The target is a DUF6461 domain-containing protein from Streptomyces.

Target sequence: MNAGAGEGINIDWNKMASSWTLDMSQHFCLTVTFRRSAEEVVGIYGADADRFSWVPSREAPEAPRSGTSLRAGVLGKWAFCIEFENFIGSTHAIMRDLSAQTECLVLLTTEKGLTMFSSVVDGEVIERFEPGYPPSTQGRSPHGYADEIHGLVADGLGPVAASLRSIALRVGHSLTTEILHGPLLSVVIDDFDRQALAHPDPPLLFPAPPPGGSGPLGRRLL

Starting binder: MAERLSWKEISRAYSEIDSDDDEELNELYYRVIFKKIEGEPIEEEELNELVNRLLERAREERR

Predicted starting complex, target first:
């Protein structure tokens, strides 16, 4: 992060963090995917095009018993999709399909403080870690999301804010309150728990690395 | 027949209970969630146990 690293370090992080607006939910999953439309993205999540609507958040369909509500839009050349109180975008099948022939970034956070960041290119997970817990490294990377995010955390940002800042730097646009609450492509998808029992999700083309091993999430996987 | 919940309902139920001192429930929840994330099969008994524990805890917390 050379263009922003020196100047970003000198920026008042409390002002920058306060401009990030996912502050009311501790449980969401955000995907951002290069060179896709919002319609393409929600279709990959399994949405029915007949049920699409472009509405502000107060008009979006509620889905507590019928599935998960998706809200999707664009930030320049990137499409984002957010879901609250769910994790569908972080599953292997969705990451594989979103990232096919492109790049997808995924941020999952839970109400109880577990956070996972993934960078996926053409079905291969390039990085996967818990923000705030540096991963093991085996080689040199001149730039990586883990180093950038952990530097921001060391400078005083919370892990979620640091992750959203890193996404905004990659994408070139911030995901603001006005965008999140304004008109977005909104659709409900079926995500009942019994779907996994008989039909496991298709595997990634490459196995995802485990999360960084010292954090709460890594310990539960190990 | 066990109650059929969406993943959103499971996540919401877990988030609404005070489970900090229930290591067994926390371990079960994340084990199930990560099987779904990784694309691994989830055993029906394991999923039923999670759902039943969540519903029991939700009932207890309404008291």
């Amino acid at each position: 992060m050379n263009a922003g690293a020196g100047e970003g370090i000198n920026i008042d992080w409390n002002k920058m963090a306060s401009s990030w607006t996912l502050d009311m939910s501790q449980h969401f999953c955000l995907t951002v995917t290069f060179r896709r439309s919002a319609e393409e993205v929600v279709g990959i999540y399994g949405a029915d095009a007949d049920r699409f609507s472009w509405v502000p958040s107060r008009e979006a369909p509620e889905a507590p018993r019928s599935g998960t509500s998706l809200r999707a839009g664009v930030l320049g050349k990137w499409a984002f999709c957010i879901e609250f109180e769910n994790f569908i975008g972080s599953t292997h099948a969705i990451m594989r399909d979103l990232s096919a022939q492109t790049e997808c970034l995924v941020l999952l956070t839970t109400e109880k403080g577990l956070t996972m960041f993934s960078s996926v290119v053409d079905g291969e997970v390039i990085e996967r870690f818990e923000p705030g817990y540096p991963p093991s490294t085996q080689g040199r990377s001149p730039h990586g999301y883990a180093d950038e995010i952990h530097g921001l955390v060391a400078d005083g940002l919370g892990p979620v804010a640091a992750s959203l800042r890193s996404i905004a730097l990659r994408v070139g646009h911030s995901l603001t309150t006005e965008i999140l609450h304004g008109p977005l492509l909104s659709v409900v998808i079926d995500d009942f728990d019994r779907q996994a029992l008989a039909h496991p999700d298709p595997p990634l083309l490459f196995p995802a690395p485990p999360p960084g091993g010292s954090g709460p999430l890594g310990r539960r996987l190990l | 027949m066990a109650e059929r919940l969406s993943w959103k309902e499971i996540s919401r139920a877990y988030s609404e209970i005070d489970s900090d001192d229930d290591e067994e429930l926390n371990e079960l929840y994340y084990r199930v969630i990560f099987k779904k994330i990784e694309g691994e099969p989830i055993e029906e008994e394991e999923l039923n146990e999670l759902v039943n524990r969540l519903l029991e805890r939700a009932r207890e917390e309404r008291r």

All structures here are predictions, and every binding outcome is computed from them rather than measured.

What does Glu38→Asp do in the binder's second helix? The modelled interaction gets stronger. Glu38 hydrogen-bonds to the target's His92 and forms a salt bridge with its Arg128. The shorter aspartate keeps only the salt bridge, and the binder shifts, gaining hydrogen bonds from its Ser6 to the backbone of target Arg65 and from its Ser11 to target Glu111. The benefit may come from this repositioning. The mutant becomes the template, the best design so far, on which further mutations are made.

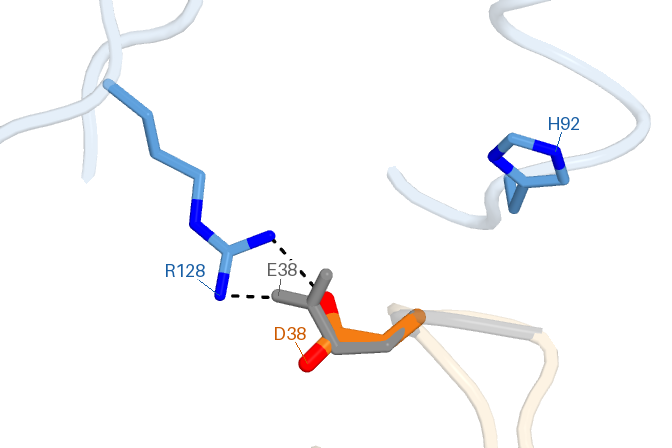
Glu38→Asp near target His92 and Arg128, with the old binder laid onto the new pose, the old side chain gray, the new one orange and target residues blue. Throughout, dashed lines are the polar contacts of just the one model drawn; the text follows the consensus of the predictions, so the two can differ.

How does the template respond to Trp7→Glu with Ile37→Asn? The modelled interaction gets much weaker, and no reliable binding pose emerges. In the template, Trp7 in the first helix and Ile37 in the second both rest against the target's Phe87. Polar replacements probably cover that ring poorly, though their separate effects are unknown.

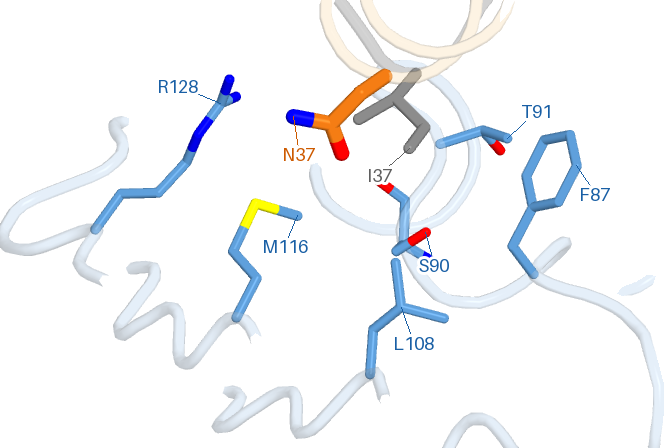
Ile37→Asn laid onto the earlier pose, near target Phe87, Leu108 and Met116.

What about Glu3→Tyr with Ile37→His? The result is a much weaker modelled interaction, with the binder's placement uncertain. Binder Glu3, in the opening loop, has no lasting contact to lose, whereas Ile37 touches target Phe87 and shares a backbone hydrogen bond with target His92. The more polar histidine is therefore the likelier cause, although it is not tested alone.

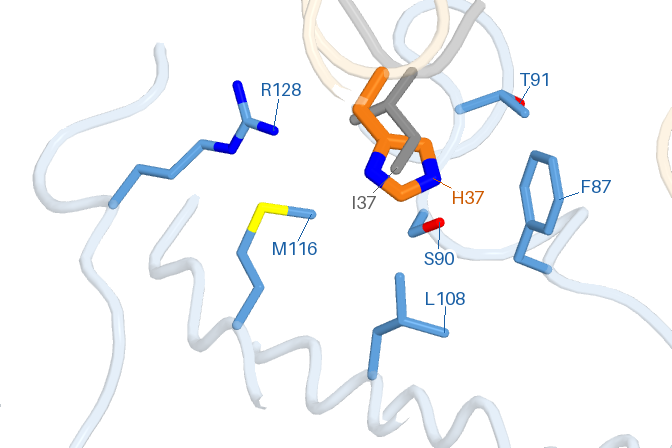
Ile37→His among target Phe87, Ser90, Thr91 and Met116.

What follows from Asp38→Phe? The modelled interaction stays about the same, so the template keeps Asp38. The salt bridge to target Arg128 gives way to a ring lying against the target's Arg128, Phe206 and Arg220. As the binder shifts, its Tyr30 and Phe34 reach target Pro216, but hydrogen bonds to target Thr110 and Glu111 disappear. New packing seems to offset the lost polar contacts.

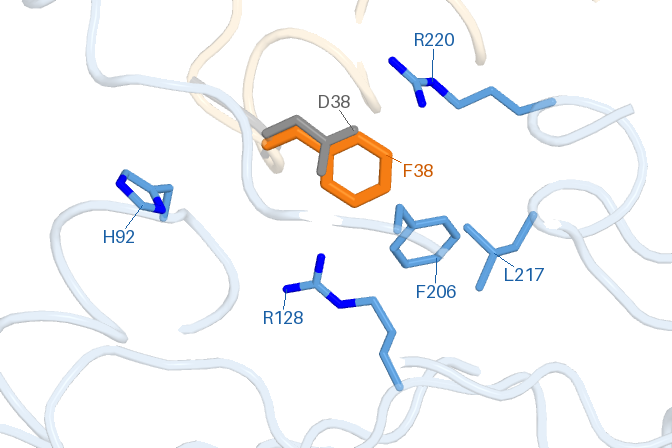
Asp38→Phe near target Arg128, Phe206 and Arg220, with the old binder laid onto the new pose.

How does Arg4→Lys with Trp7→Glu fare? It weakens the modelled interaction. Lysine preserves the opening loop's contact with target Phe192, but Glu7 leaves target Phe87 and only grazes the neighbouring Asn86 and Ile88. The binder moves, gaining salt bridges to target Arg65 and Glu85 while losing hydrogen bonds to Thr110 and Glu111. Removing the tryptophan ring is plausibly the larger cost.

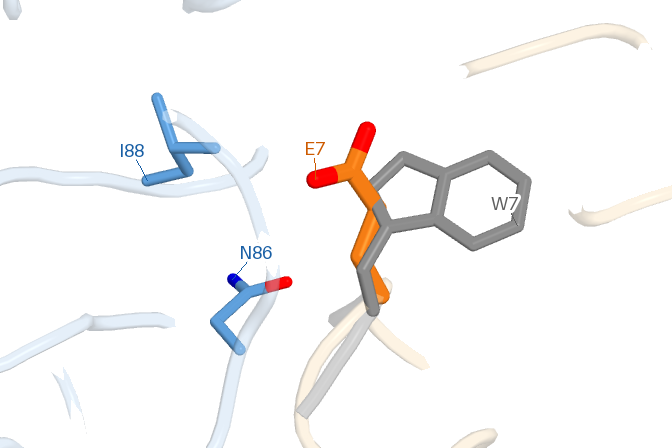
Trp7→Glu beside target Asn86 and Ile88, with the old binder laid onto the new pose.

What happens with Trp7→Asn and Arg12→Ala, both in the first helix? The modelled interaction gets weaker. In a shifted pose, Asn7 still meets target Phe87 and also reaches Asp193, but it offers far less nonpolar surface than tryptophan. Ala12 cannot keep the arginine's salt bridge to target Glu85 and only brushes Glu111. Either loss could matter.

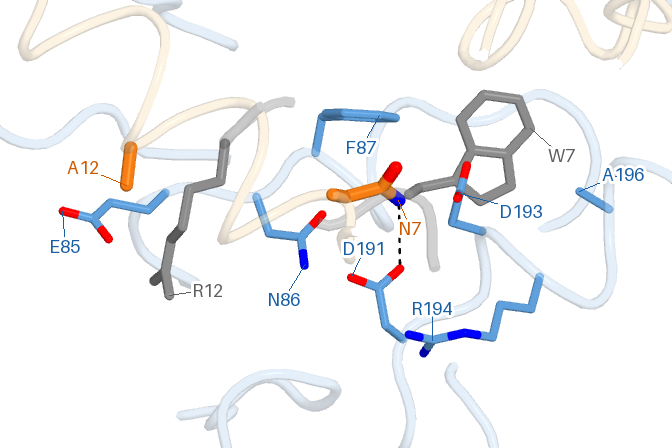
Trp7→Asn and Arg12→Ala with target Glu85, Phe87 and Asp193.

And Trp7→His with Ser15→Arg? This mutant has a much weaker modelled interaction and no dependable pose. In the template, Trp7 lies against target Phe87 and Ser15 against target Glu111. Histidine may be too small and polar to replace tryptophan, or arginine too bulky despite the nearby acid. Without a pose, the contacts cannot settle it.

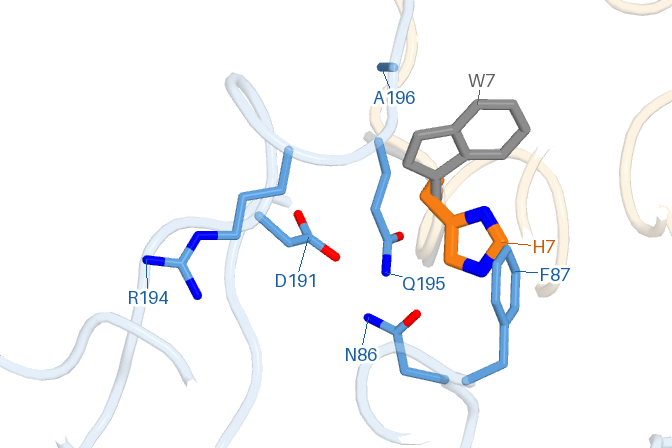
Trp7→His laid onto the earlier pose, near target Asn86, Phe87 and Asp191.

What comes of Ser6→Thr with Leu55→Phe? The modelled interaction is essentially unchanged, and neither mutation is kept. In the opening loop, Thr6 stays against target Ser66 and Asp191 and adds Arg194, but lacks serine's hydrogen bond to the Arg65 backbone. In the third helix, Phe55 reaches target His199 and Leu205, where leucine has no lasting contact. The gains and the loss may cancel as the pose adjusts.

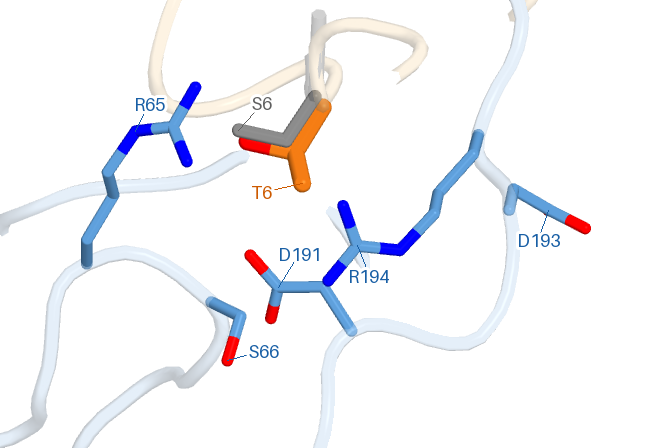
Ser6→Thr near target Arg65, Ser66 and Asp191, with the old binder laid onto the new pose.

What is the effect of Ile37→Met with Asn48→Asp? The modelled interaction strengthens. Met37 retains the contact with target Phe87 and the backbone hydrogen bond to His92, and extends to the target's Ser90, Thr91, Leu108 and Met116, although the binder shifts and loses contacts with target Glu111. A longer, flexible side chain probably fills this largely nonpolar patch better. Binder position 48, in the third helix, makes no steady contact before or after, but a contribution cannot be excluded. Both mutations enter the template.

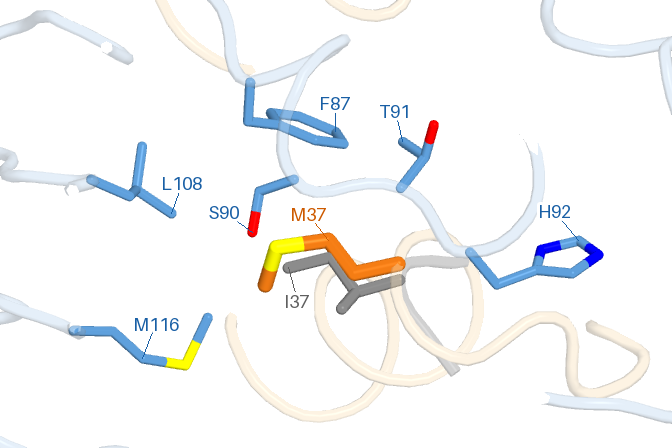
Ile37→Met among target Phe87, Leu108 and Met116, with the old binder laid onto the new pose.

How does this template take Arg12→Leu with Phe34→Tyr? Its modelled interaction gets weaker. Leu12 gives up the salt bridge to target Glu85 and finds no steady partner. In the second helix, Tyr34 keeps phenylalanine's contacts with target Met116, Leu217 and Arg220 and adds Leu114. The cost could lie in the lost charge pair or in placing a hydroxyl among nonpolar side chains.

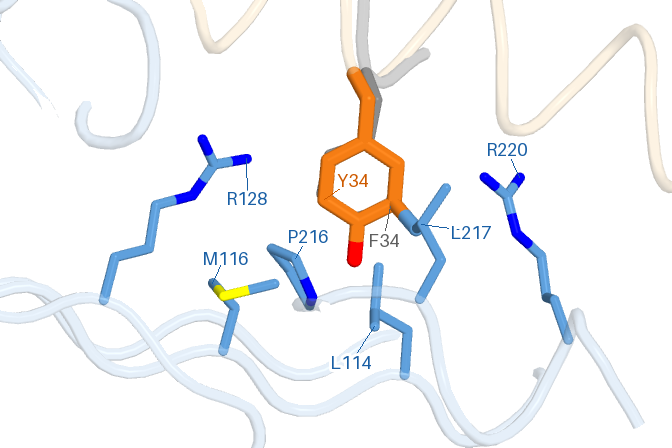
Phe34→Tyr with target Leu114, Met116, Leu217 and Arg220.

What do Trp7→Asn and Asp38→Tyr do together? They make the modelled interaction much weaker. Asn7 stays by target Phe87 and hydrogen-bonds to Asp193. Tyr38 trades the salt bridge with target Arg128 for a hydrogen bond and lies along Phe206, Ala208 and Pro209. Elsewhere, binder Ser6 and Lys8 lose their hydrogen bonds to target Asp191, as does binder Ser19 to target Lys112. The new contacts apparently cannot replace those anchors and the tryptophan ring.

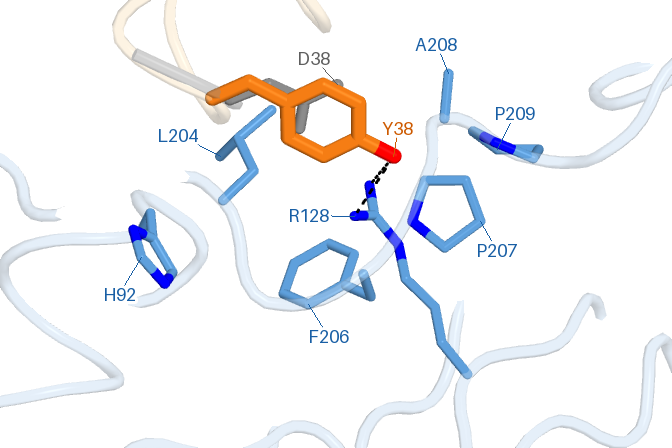
Asp38→Tyr near target Arg128, Phe206, Ala208 and Pro209.

What about Trp7→Gln with Ser15→Tyr? A weaker modelled interaction results. Gln7 still touches target Phe87, while Tyr15, like the serine before it, only skims the surface near target Lys112. The hydrogen bonds from binder Ser6 and Lys8 to target Asp191 again vanish, suggesting that tryptophan helps seat the start of the first helix.

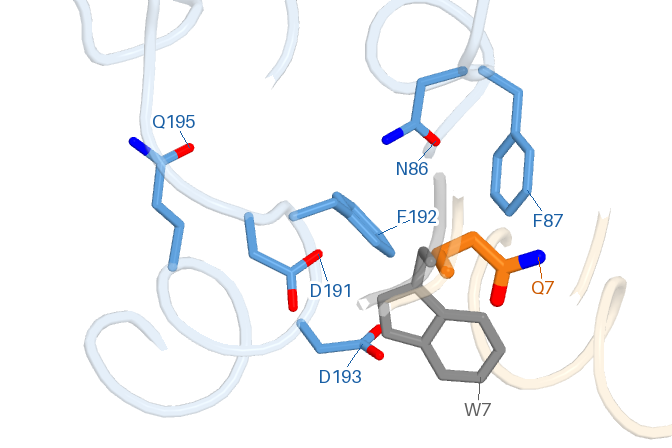
Trp7→Gln with target Phe87, Asp191 and Phe192.

What does Trp7→Lys do alone? The modelled interaction becomes much weaker, and the binder cannot be placed with confidence. Here the loss belongs to position 7 itself. A flexible, charged chain seems a poor substitute for a broad ring against target Phe87, which fits the decline in every other mutant lacking Trp7.

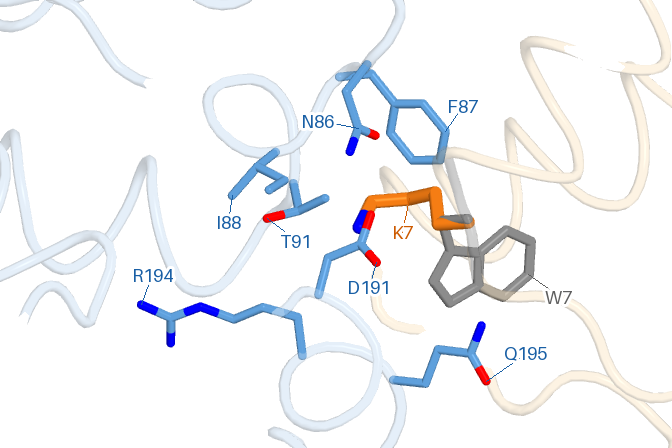
Trp7→Lys laid onto the earlier pose, near target Phe87, Ile88 and Asp191.

How does Tyr30→Phe with Asp38→Glu turn out? The modelled interaction weakens. Both second-helix positions keep their partners: Phe30 touches target Leu114, and Glu38 forms the salt bridge to target Arg128. The contacts do not explain the result, though it agrees with the earlier preference for aspartate over glutamate.

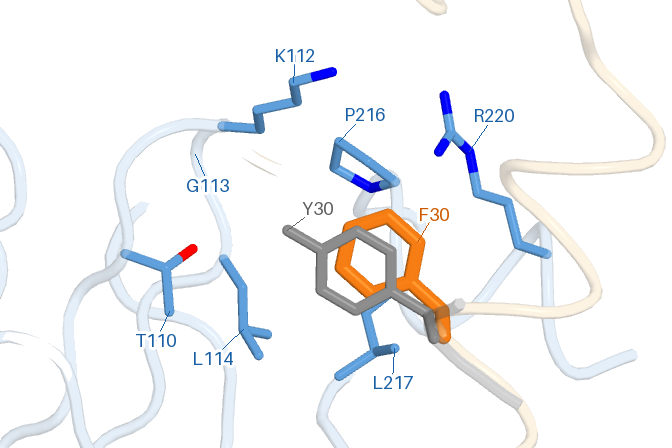
Tyr30→Phe near target Thr110, Lys112 and Leu114.

What happens with Ser11→Leu and Ala58→Tyr? The modelled interaction gets stronger. In the first helix, Ser11 hardly reaches target Glu85, whereas leucine settles against the target's Asn86 and Phe87. Binder Lys8 takes over the salt bridge to target Glu85 from Arg12, and binder Ser15 gains a hydrogen bond to target Glu111. Position 58, in the third helix, has no lasting contact in either form, so extra nonpolar cover for Phe87 is the likelier explanation, though it is not isolated. The template takes on both mutations.

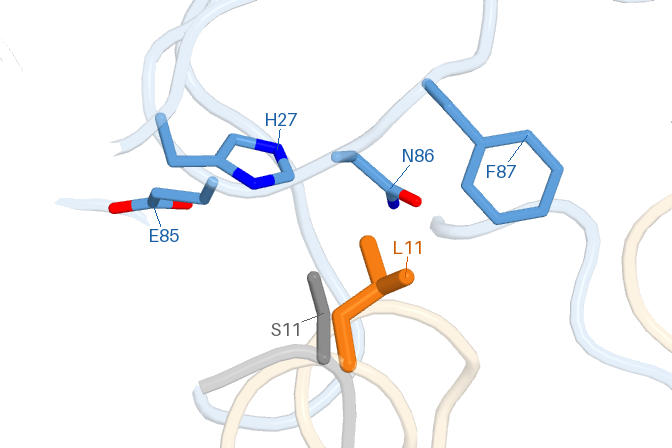
Ser11→Leu with target His27, Glu85, Asn86 and Phe87.

What is the effect of Lys8→Arg in the first helix? It gives a weaker modelled interaction. Lys8 hydrogen-bonds to the backbone of target Pro64 and Gly67, pairs with Glu85, and makes a backbone hydrogen bond to Asp191. Arginine, in a shifted pose, keeps only the Pro64 bond and a contact with Glu85 that is no longer a salt bridge. The charge is the same, so the site probably suits lysine's compact tip better than arginine's broad, flat one.

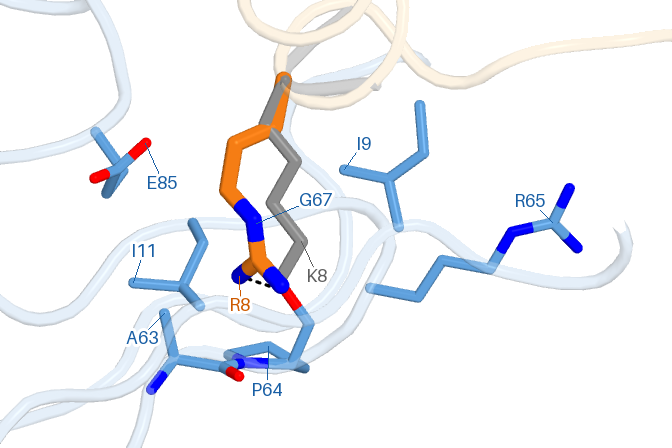
Lys8→Arg near target Pro64, Gly67 and Glu85, with the old binder laid onto the new pose.

How does Leu11→Arg fare? The modelled interaction gets much weaker. Arg11 touches the target's His27, hydrogen-bonds to its Glu85 backbone and forms a salt bridge with its Glu111, but abandons leucine's contacts with Asn86 and Phe87. Binder Ser15 also loses its hydrogen bond to Glu111. The new polar contacts appear to be worth less than the packing they replace.

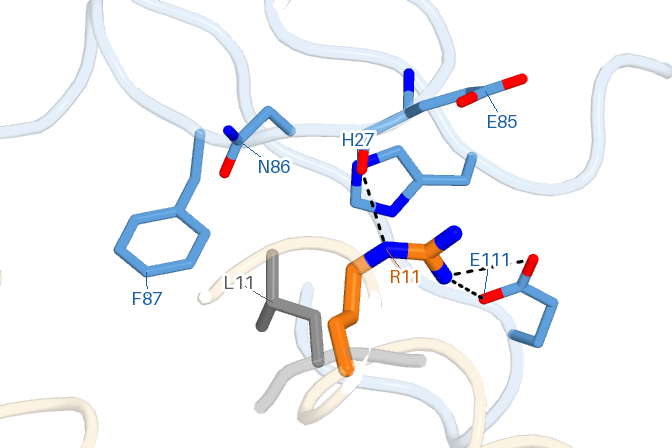
Leu11→Arg with target His27, Glu85, Phe87 and Glu111.

The best design overall carries Ser11→Leu, Ile37→Met, Glu38→Asp, Asn48→Asp and Ala58→Tyr, and its modelled interaction is much stronger than the starting binder's, with a confidently predicted interface.

Final binder: MAERLSWKEILRAYSEIDSDDDEELNELYYRVIFKKMDGEPIEEEELDELVNRLLERYREERR

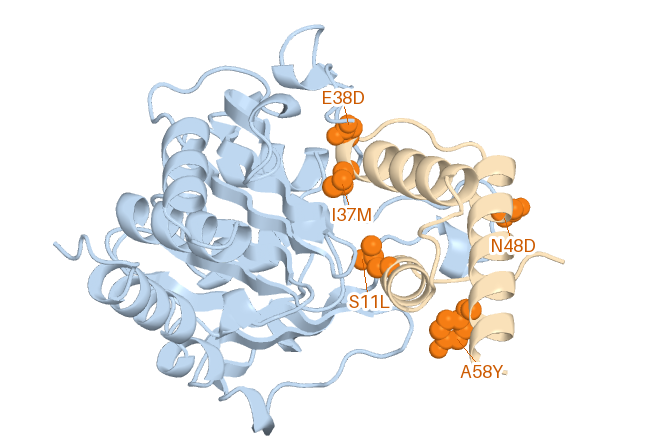
The final complex, with the target pale blue, the binder pale orange and side chains that differ from the start as orange spheres.

The predictions favor a binder that surrounds the target's Phe87 with nonpolar side chains: tryptophan at position 7, leucine at 11 and methionine at 37, which also reaches target Met116. Single mutations support Trp7 and Leu11, while the case for Met37 rests on a paired change. Nearby, the binder's aromatic Tyr30 and Phe34 cover target Leu114 and Met116.

Around this core, the predictions favor polar groups of a particular shape. Binder position 8 does better with lysine than arginine, engaging target Glu85 and the backbone of Pro64 and Gly67. Binder position 38, facing target Arg128 and Arg220, does better with aspartate than glutamate, although phenylalanine performs about as well as aspartate in an earlier template. The changes to avoid are polar or charged replacements for Trp7, arginine at 8 or 11, and probably polar residues at 37. In these models, extra hydrogen bonds and salt bridges do not make up for poorer packing on the target's Phe87.